Researcher: The target is the HTH-type transcriptional regulator SarS from Staphylococcus aureus: MKYNNHDKIRDFIIIEAYMFRFKKKVKPEVDMTIKEFILLTYLFHQQENTLPFKKIVSDLCYKQSDLVQHIKVLVKHSYISKVRSKIDERNTYISISEEQREKIAERVTLFDQIIKQFNLADQSESQMIPKR

The starting minibinder is: SSSEYEKAREFRARILELMKEAKRKGRKGSLDDYREAFLAFVLHAAARGKLSPEEVNKLLKRFKKGYRKILKES

Folding the sequences together gives this model.
């Protein structure tokens, strides 16, 4: 149905409030960018120990060059490993060991704990008032 | 389907409409911001246990379809 300008403005405000909370509350406390959060949380939900790089590009609608840079950061911090196919070196895979999965899970859990601690200043003022 | 799943579906529809408008107006930089906002919303809800893995997969798959359609239109 019709998606009018009032609805667009409301949704923009909601998006801005969410992104503001991330910047002001989460990044300083967790030292995690929104891009890292998206990737780590996505990987947390994957069950496979090996993922094609192209699957991540497709699932998260990345521009490939951007994802390459973000993957480099995660490899540098030992969350994942980059593996090339011995048969076709054009195919890149992301490998996640059990130890790396535990590290990813710890970061995702920390994020959730931090958000819960600081959720008192969210867009819902009723959460701040002791009632019911 | 959960109430968070229905909220995410509504947000997806709104995000895709904002993306269509941004592309139509030549504001391609905004597409990345909208994509990240949607992904962060869905994945954060999943981290809080408000969305099942199946619900997350459904949300992402349909978003990808809509996003690709927007990018392919001239």
């Amino acid at each position: 149905m019709k998606y009018n300008n009032h609805d667009k403005i409301r949704d923009f405000i909601i998006i801005e409030a969410y992104m503001f909370r991330f910047k002001k509350k989460v990044k300083p406390e967790v030292d995690m960018t929104i891009k890292e959060f998206i990737l780590l949380t996505y990987l947390f939900h994957q069950q496979e120990n090996t993922l094609p790089f192209k699957k991540i590009v497709s699932d998260l609608c990345y521009k490939q060059s951007d994802l390459v840079q973000h993957i480099k950061v995660l490899v540098k911090h030992s969350y994942i490993s980059k593996v090339r196919s011995k048969i076709d070196e054009r195919n890149t895979y992301i490998s996640i060991s059990e130890e790396q999965r535990e590290k990813i899970a710890e970061r995702v859990t920390l994020f959730d704990q931090i958000i819960k601690q600081f959720n008192l200043a969210d867009q819902s003022e009723s959460q701040m008032i002791p009632k019911r | 389907s959960s109430s968070e799943y229905e909220k995410a579906r509504e947000f997806r529809a709104r995000i895709l409409e904002l993306m269509k408008e941004a592309k139509r107006k030549g504001r391609k930089g905004s597409l990345d911001d909208y994509r990240e906002a949607f992904l962060a919303f869905v994945l954060h809800a999943a981290a809080r246990g408000k969305l099942s893995p199946e619900e997350v997969n459904k949300l992402l798959k349909r978003f990808k379809k809509g996003y690709r359609k927007i990018l392919k239109e001239s």

Modeller: Every effect here reflects how a prediction rates the interface, so structures and outcomes alike are computed, not measured.

Researcher: In the binder's first helix, Glu21 forms a salt bridge with target Lys8. What does Glu21Asp do?

Modeller: Computed binding stays about level, and the parent sequence stands. The shorter aspartate has no lasting contact with the target, which suggests that this bridge contributes little.

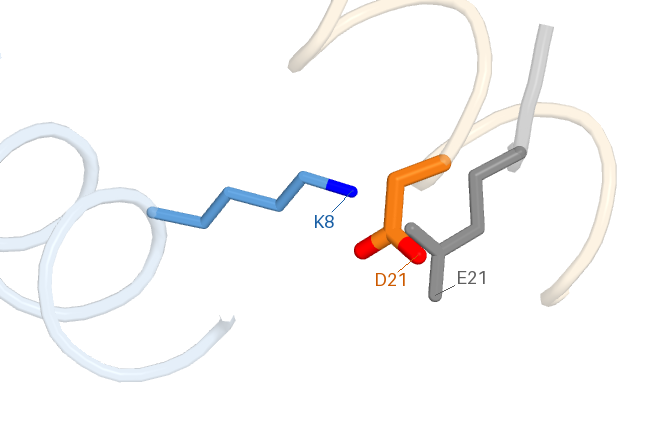
Glu21Asp beside target Lys8, with the old side chain gray, the new one orange and the target's residues blue. The close-ups each come from a single predicted structure, whose polar contacts are dashed; the discussion ignores those that don't recur across predictions.

Researcher: What about Glu36Leu+Ala46Ser in helix 2? Glu36 pairs with target Lys35 and touches Ile38, while Ala46 rests against target His45.

Modeller: The pair is predicted to impair binding and is dropped. Leu36 adds target Met19 but loses the salt bridge, and Ser46 hydrogen-bonds to target His45. Removing the acid beside a lysine is a plausible cost, though neither mutation is isolated.

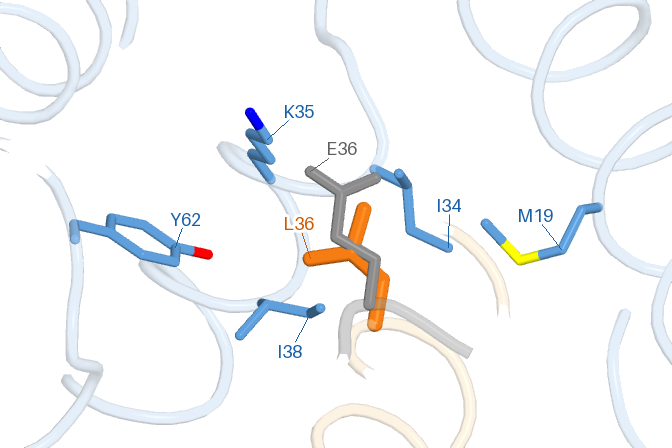
Glu36Leu with target Met19, Lys35 and Ile38.

Researcher: Ala40, in helix 2, only grazes target Ile34 and Ile38. How does Ala40Leu fare?

Modeller: Predicted binding hardly moves, so the parent sequence keeps alanine. Leucine reaches a hydrophobic patch of target Met19, Phe22, Ile38 and Phe111. The chemistry matches, and the contacts don't explain why no gain follows.

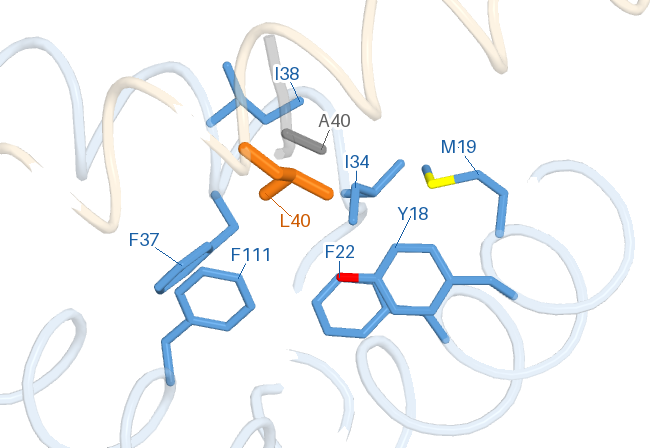
Ala40Leu among target Met19, Phe22, Ile38 and Phe111.

Researcher: And Leu43Trp+Arg48Ile, on the same helix? Leu43 sits against target Ile38, Thr41 and Tyr42, and Arg48 just brushes target Asp112.

Modeller: Computed binding goes down sharply, and neither is kept. Trp43 leaves target Ile38 and adds His45 and Leu60, while Ile48 lies against target Asp112. The indole may be too bulky, or a nonpolar neighbour may suit that acid poorly.

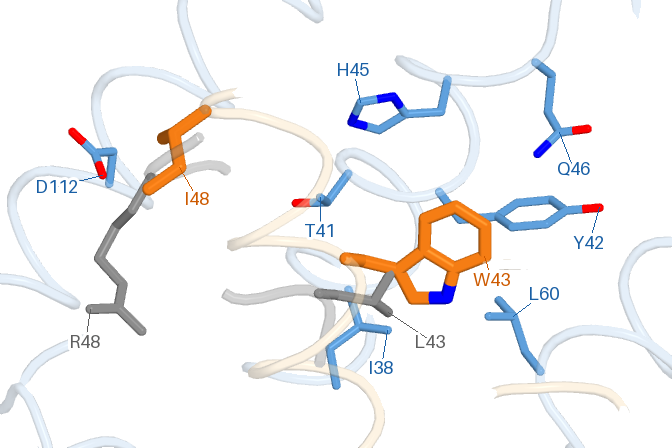
Leu43Trp+Arg48Ile with target Thr41, Tyr42, His45 and Asp112.

Researcher: Phe11 in helix 1 contacts target Ile15. What happens with Phe11Leu?

Modeller: It is predicted to leave binding about the same and isn't adopted. Leucine touches target Met128 and Ile129 instead, perhaps trading one hydrophobic contact for an equivalent.

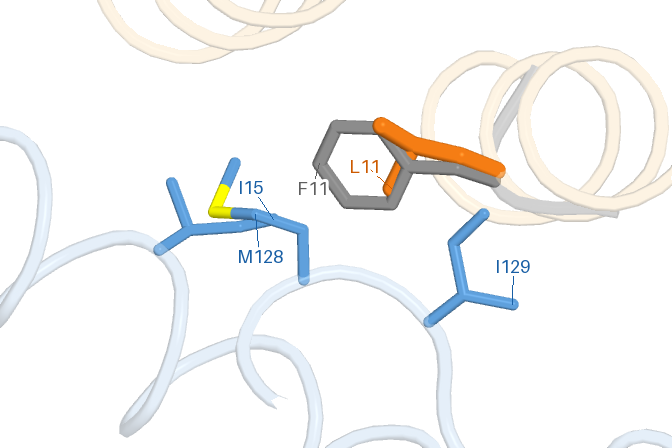
Phe11Leu with target Ile15, Met128 and Ile129.

Researcher: Back at binder Glu36, with its bridge to target Lys35 and contact with Ile38, what does Glu36Asp do?

Modeller: This mutation is predicted to improve binding, and it enters the parent sequence. Asp36 keeps both interactions, touches target Ile34 and hydrogen-bonds to target Tyr62, which binder Leu39 now contacts too. One methylene shorter, aspartate probably holds the same charge where it fits these neighbours better.

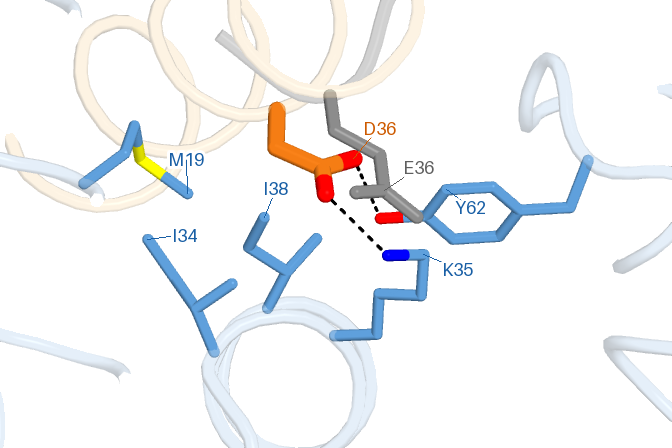
Glu36Asp with target Ile34, Lys35, Ile38 and Tyr62.

Researcher: How about Leu18Trp+Lys64Asn? Leu18, in helix 1, lies against target Lys8 and Asp11. Lys64, in helix 3, touches target Cys61 and hydrogen-bonds to the backbone of Ser58.

Modeller: Computed binding goes down a long way, so both are discarded. Trp18 exchanges target Lys8 for a hydrogen bond to Tyr3, while Asn64 keeps lysine's contacts and adds a bond to the backbone of target Asp59. Binder Ser30 and Arg35 lose hydrogen bonds, so the new contacts may come at the expense of the wider fit.

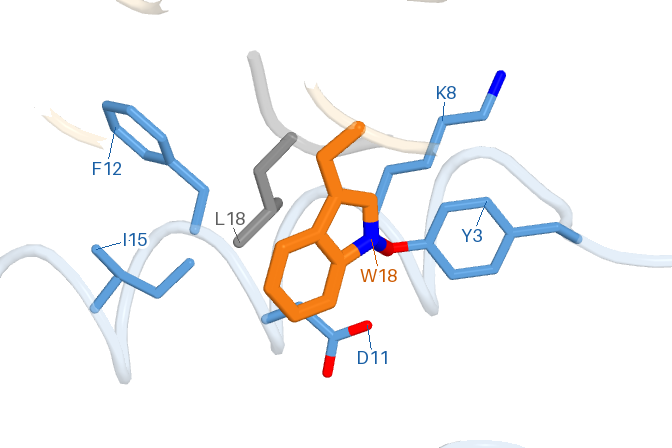
Leu18Trp with target Tyr3, Lys8 and Asp11.

Researcher: Take Leu18Phe+Leu43Gln. The first leucine touches target Lys8 and Asp11, the second target Ile38, Thr41 and Tyr42.

Modeller: Together they are predicted to impair binding greatly, and the parent sequence is unchanged. Phe18 moves to target Phe12 and Ile15, and Gln43 loses target Ile38. Either rearrangement could be responsible.

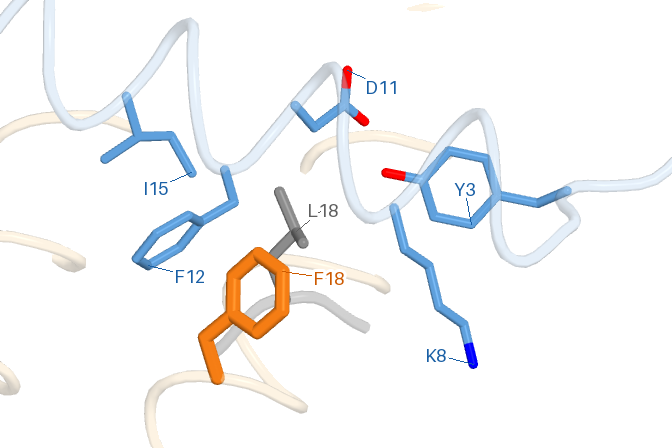
Leu18Phe with target Lys8, Asp11, Phe12 and Ile15.

Researcher: What does Leu43Gln do alone, replacing that leucine against target Ile38, Thr41 and Tyr42?

Modeller: Computed binding goes down, though less than with the pair, and leucine stays. Glutamine retains target Thr41 and Tyr42 but seems to give up hydrophobic contact with Ile38 without earning a hydrogen bond. The milder drop suggests that Leu18Phe carries its own cost in the pair.

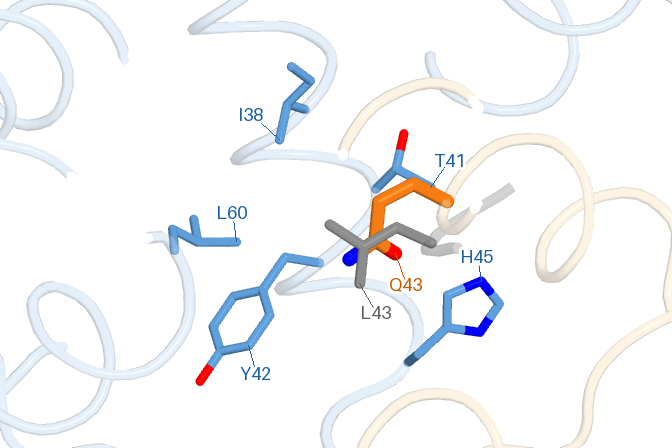
Leu43Gln with target Ile38, Thr41 and Tyr42.

Researcher: And Arg14Met+Arg35Ser? Arg14, in helix 1, forms a salt bridge with target Asp11 and touches Tyr3, Met128 and Ile129. Arg35, in helix 2, lies along target Cys61 and Tyr62, hydrogen-bonding to the cysteine's backbone.

Modeller: This design is predicted to impair binding severely and is set aside. Met14 touches target Tyr3, Asp11 and Ile15 but cannot form the bridge, Ser35 makes no stable contact, and the binder shifts on the target. One or both arginines probably help hold it in position.

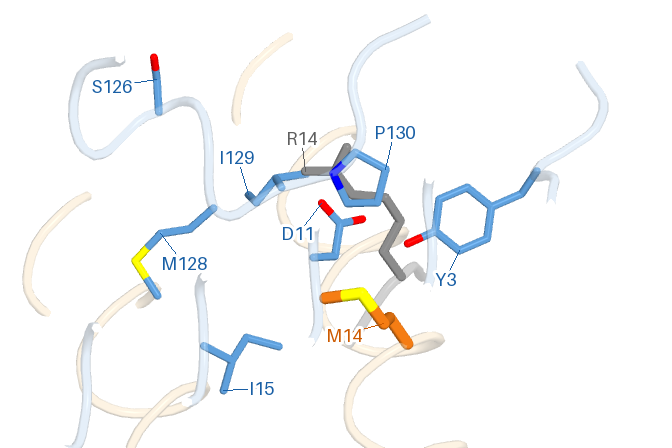
Arg14Met with target Tyr3, Asp11, Ile15 and Met128.

Researcher: What comes of Leu43Lys+Ala46Leu, where Leu43 meets target Ile38, Thr41 and Tyr42, and Ala46 meets target His45?

Modeller: Computed binding goes down steeply, and neither carries forward. The binder can't be placed reliably, so there are no new contacts to interpret. Burying a charge or crowding the histidine are possible causes.

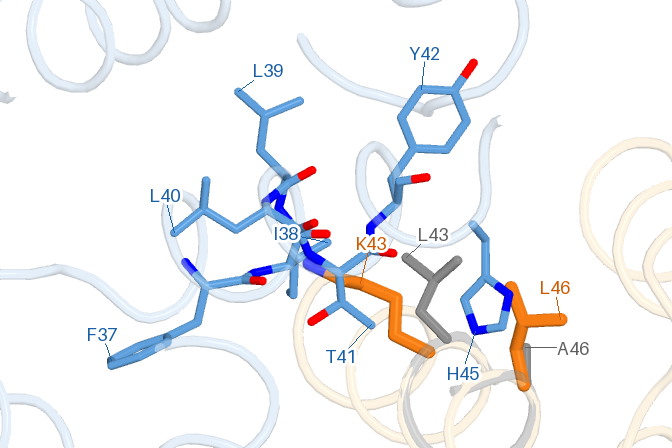
Leu43Lys+Ala46Leu laid onto the parent's pose, with target Ile38, Thr41, Tyr42 and His45.

Researcher: The binder's Ile15, in helix 1, now scarcely reaches the target's Ile15. Does Ile15Leu change anything?

Modeller: Predicted binding is essentially unchanged, so isoleucine remains. Leucine makes fuller contact with that target residue, while binder Ser30 loses its hydrogen bond to target Glu16. These effects may cancel, or both may be minor.

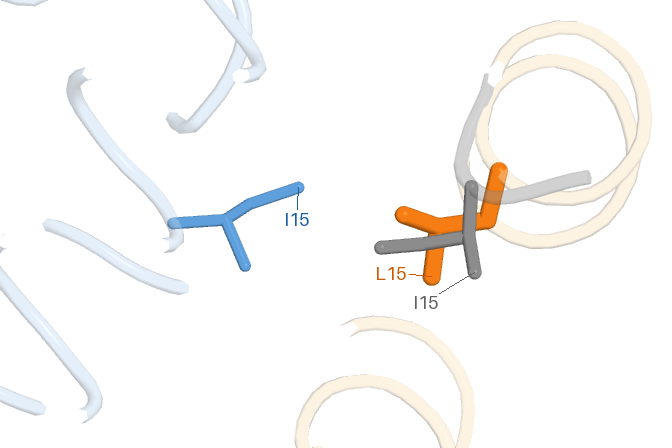
Binder mutation Ile15Leu beside the target's Ile15.

Researcher: Consider Ser30Lys+Leu43Tyr. Ser30, in a loop, has that bond to target Glu16, and Leu43 still contacts target Ile38, Thr41 and Tyr42.

Modeller: The combination is predicted to impair binding and isn't kept. Lys30 forms a salt bridge with target Glu16, Tyr43 swaps target Ile38 for Leu60, and binder Asp36 loses its bond to target Tyr62. As with tryptophan, a large ring may fit poorly at 43, but both designs include a second mutation.

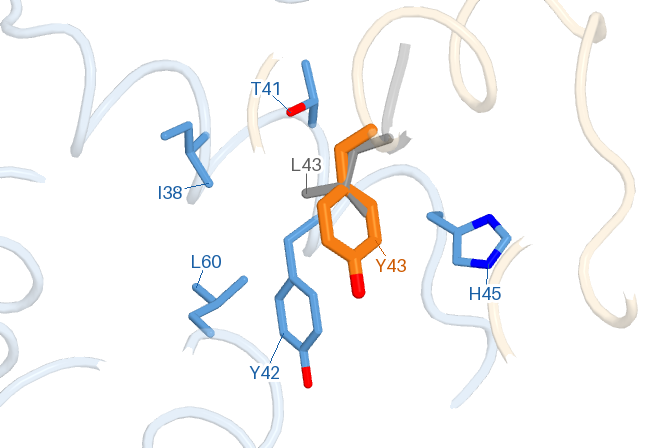
Leu43Tyr with target Ile38, Thr41, Tyr42 and Leu60.

Researcher: What about Ala40Leu+Leu43Asn? Both old residues touch target Ile38, and Leu43 also meets target Thr41 and Tyr42.

Modeller: Computed binding goes up, making this the parent sequence. Leu40 nestles among target Phe22, Phe37, Ile38 and Phe111. Asn43 keeps target Thr41 and Tyr42 and hydrogen-bonds to His45, which glutamine doesn't do. The shorter amide may be better placed for that bond, though this design alone can't divide the credit.

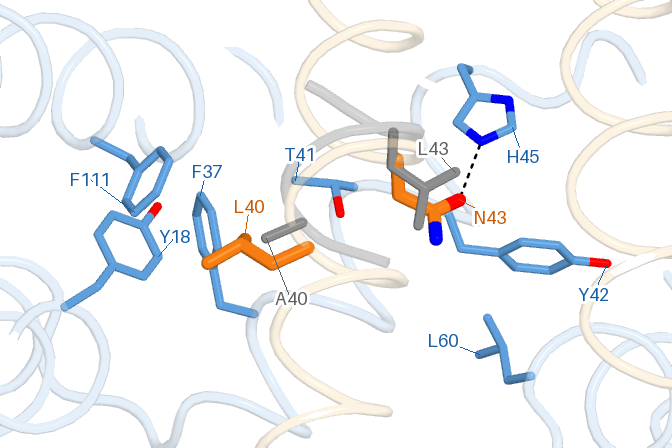
Ala40Leu+Leu43Asn with target Phe37, Thr41, Tyr42, His45 and Phe111.

Researcher: How does Ala47Ile+Leu60Val fare? Ala47, in helix 2, touches target Phe44, and binder Leu60, in helix 3, skims target Asp59.

Modeller: It is predicted to impair binding substantially, so the parent sequence holds. Ile47 contacts target Thr41, Phe44, Val108 and Phe111, while Val60 makes only glancing contacts. Binder Leu39, Asn43 and Val56 each lose a contact, so the branched isoleucine may wedge the surfaces apart, though valine could share the blame.

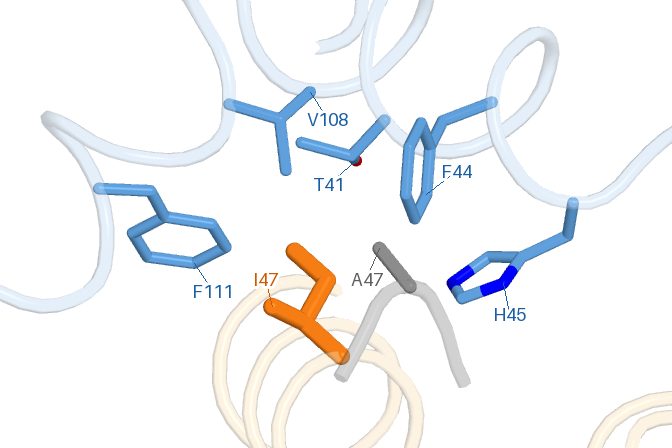
Ala47Ile with target Thr41, Phe44, Val108 and Phe111.

Researcher: Binder Arg14 now touches target Tyr3 and Pro130 and pairs with Asp11. What does Arg14Lys do?

Modeller: Computed binding holds steady, and arginine is retained. Lysine preserves those contacts and the salt bridge, although it sits near target Arg10, another positive charge. Either long basic side chain appears to serve here.

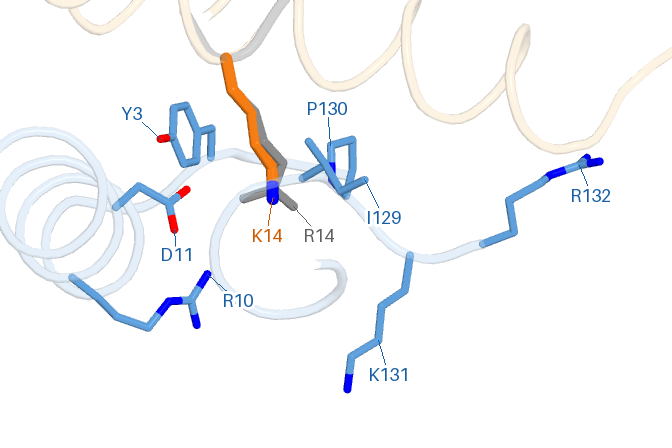
Arg14Lys with target Tyr3, Arg10, Asp11 and Pro130.

Researcher: And the reversal Leu40Ala, given that Leu40 contacts target Phe22, Phe37, Ile38 and Phe111?

Modeller: There is little change in predicted binding, and the parent sequence keeps leucine. Alanine touches only target Ile38. With this swap neutral in both directions, Leu43Asn most likely accounts for the gain from Ala40Leu+Leu43Asn.

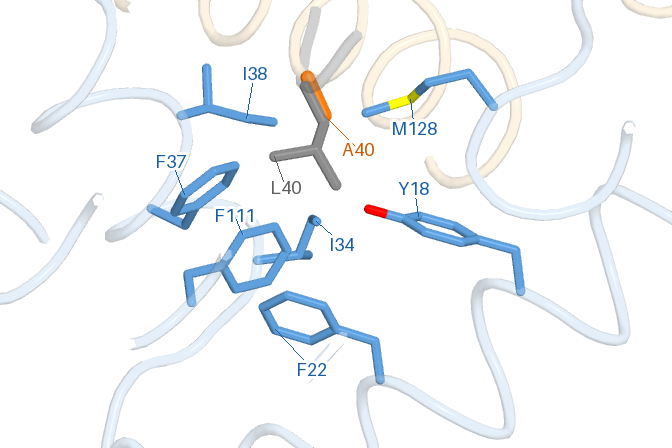
Leu40Ala with target Phe22, Phe37, Ile38 and Phe111.

Researcher: What happens with Arg27Tyr+His44Tyr? Arg27, in the loop, hardly reaches target Phe12, and His44, in helix 2, rests on target Phe111.

Modeller: They are predicted to improve binding, and both join the parent sequence. Tyr27 merely brushes target Glu16. Tyr44 lies against target Phe37, Val108, Phe111 and Ile115 and hydrogen-bonds to Asp112. A ring tipped with a hydroxyl suits a hydrophobic patch edged by an acid, so Tyr44 offers a plausible explanation, but the mutations aren't separated.

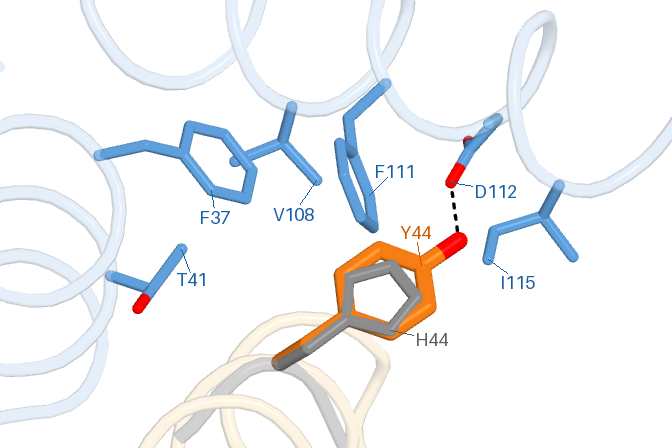
His44Tyr with target Phe37, Val108, Phe111, Asp112 and Ile115.

Researcher: In this parent sequence, Phe11 only grazes target Ile15. What does Phe11Leu do here?

Modeller: Computed binding is much the same, and phenylalanine stays. Leu11 has no persistent target contact, which fits a position that matters little to the interface.

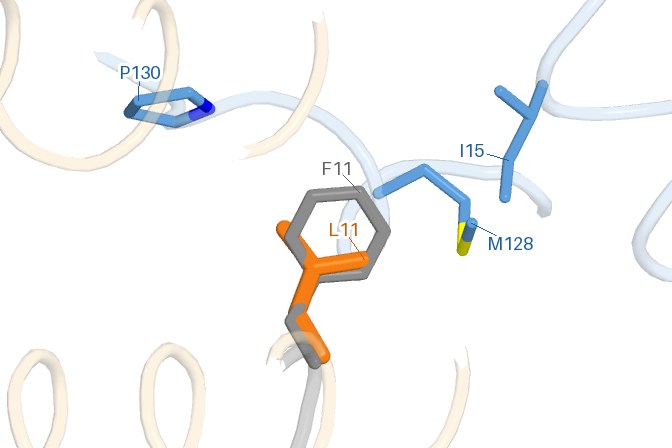
Phe11Leu with target Ile15, Met128 and Pro130.

Researcher: Which design is best overall?

Modeller: The one carrying Arg27Tyr+Glu36Asp+Ala40Leu+Leu43Asn+His44Tyr. Its predicted binding is far better than the starting design's, and its interface is modelled with confidence. Its sequence is: SSSEYEKAREFRARILELMKEAKRKGYKGSLDDYRDAFLLFVNYAAARGKLSPEEVNKLLKRFKKGYRKILKES

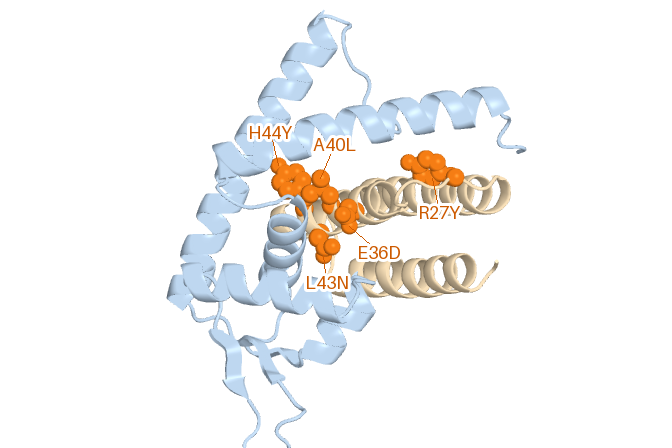
The whole final complex, with the target pale blue, the binder pale orange and the side chains that differ from the start as orange spheres.

Researcher: So what does SarS want from a binder?

Modeller: The predictions favor an interface built around helix 2, with precisely placed polar groups. They prefer a short acid at 36, pairing with target Lys35, and asparagine at 43, hydrogen-bonding to target His45. Tyrosine at 44, favored together with Tyr27, covers the target's hydrophobic patch around Phe111 and reaches Asp112. They also support keeping a basic residue at 14 near target Tyr3 and Asp11, arginine at 35 against target Cys61 and Tyr62, leucine at 18, and alanines at 46 and 47, though that evidence comes mostly from paired mutations. Positions 11, 15, 21 and 40 tolerate the swaps described.

The predictions disfavor glutamine at 43, along with paired designs that put lysine or a large ring there, place an aromatic at 18, enlarge 46 or 47, or remove the acid at 36. Reaching more target residues is not enough by itself: the predictions favor side chains whose length and chemistry match a nearby partner without disturbing the surrounding fit.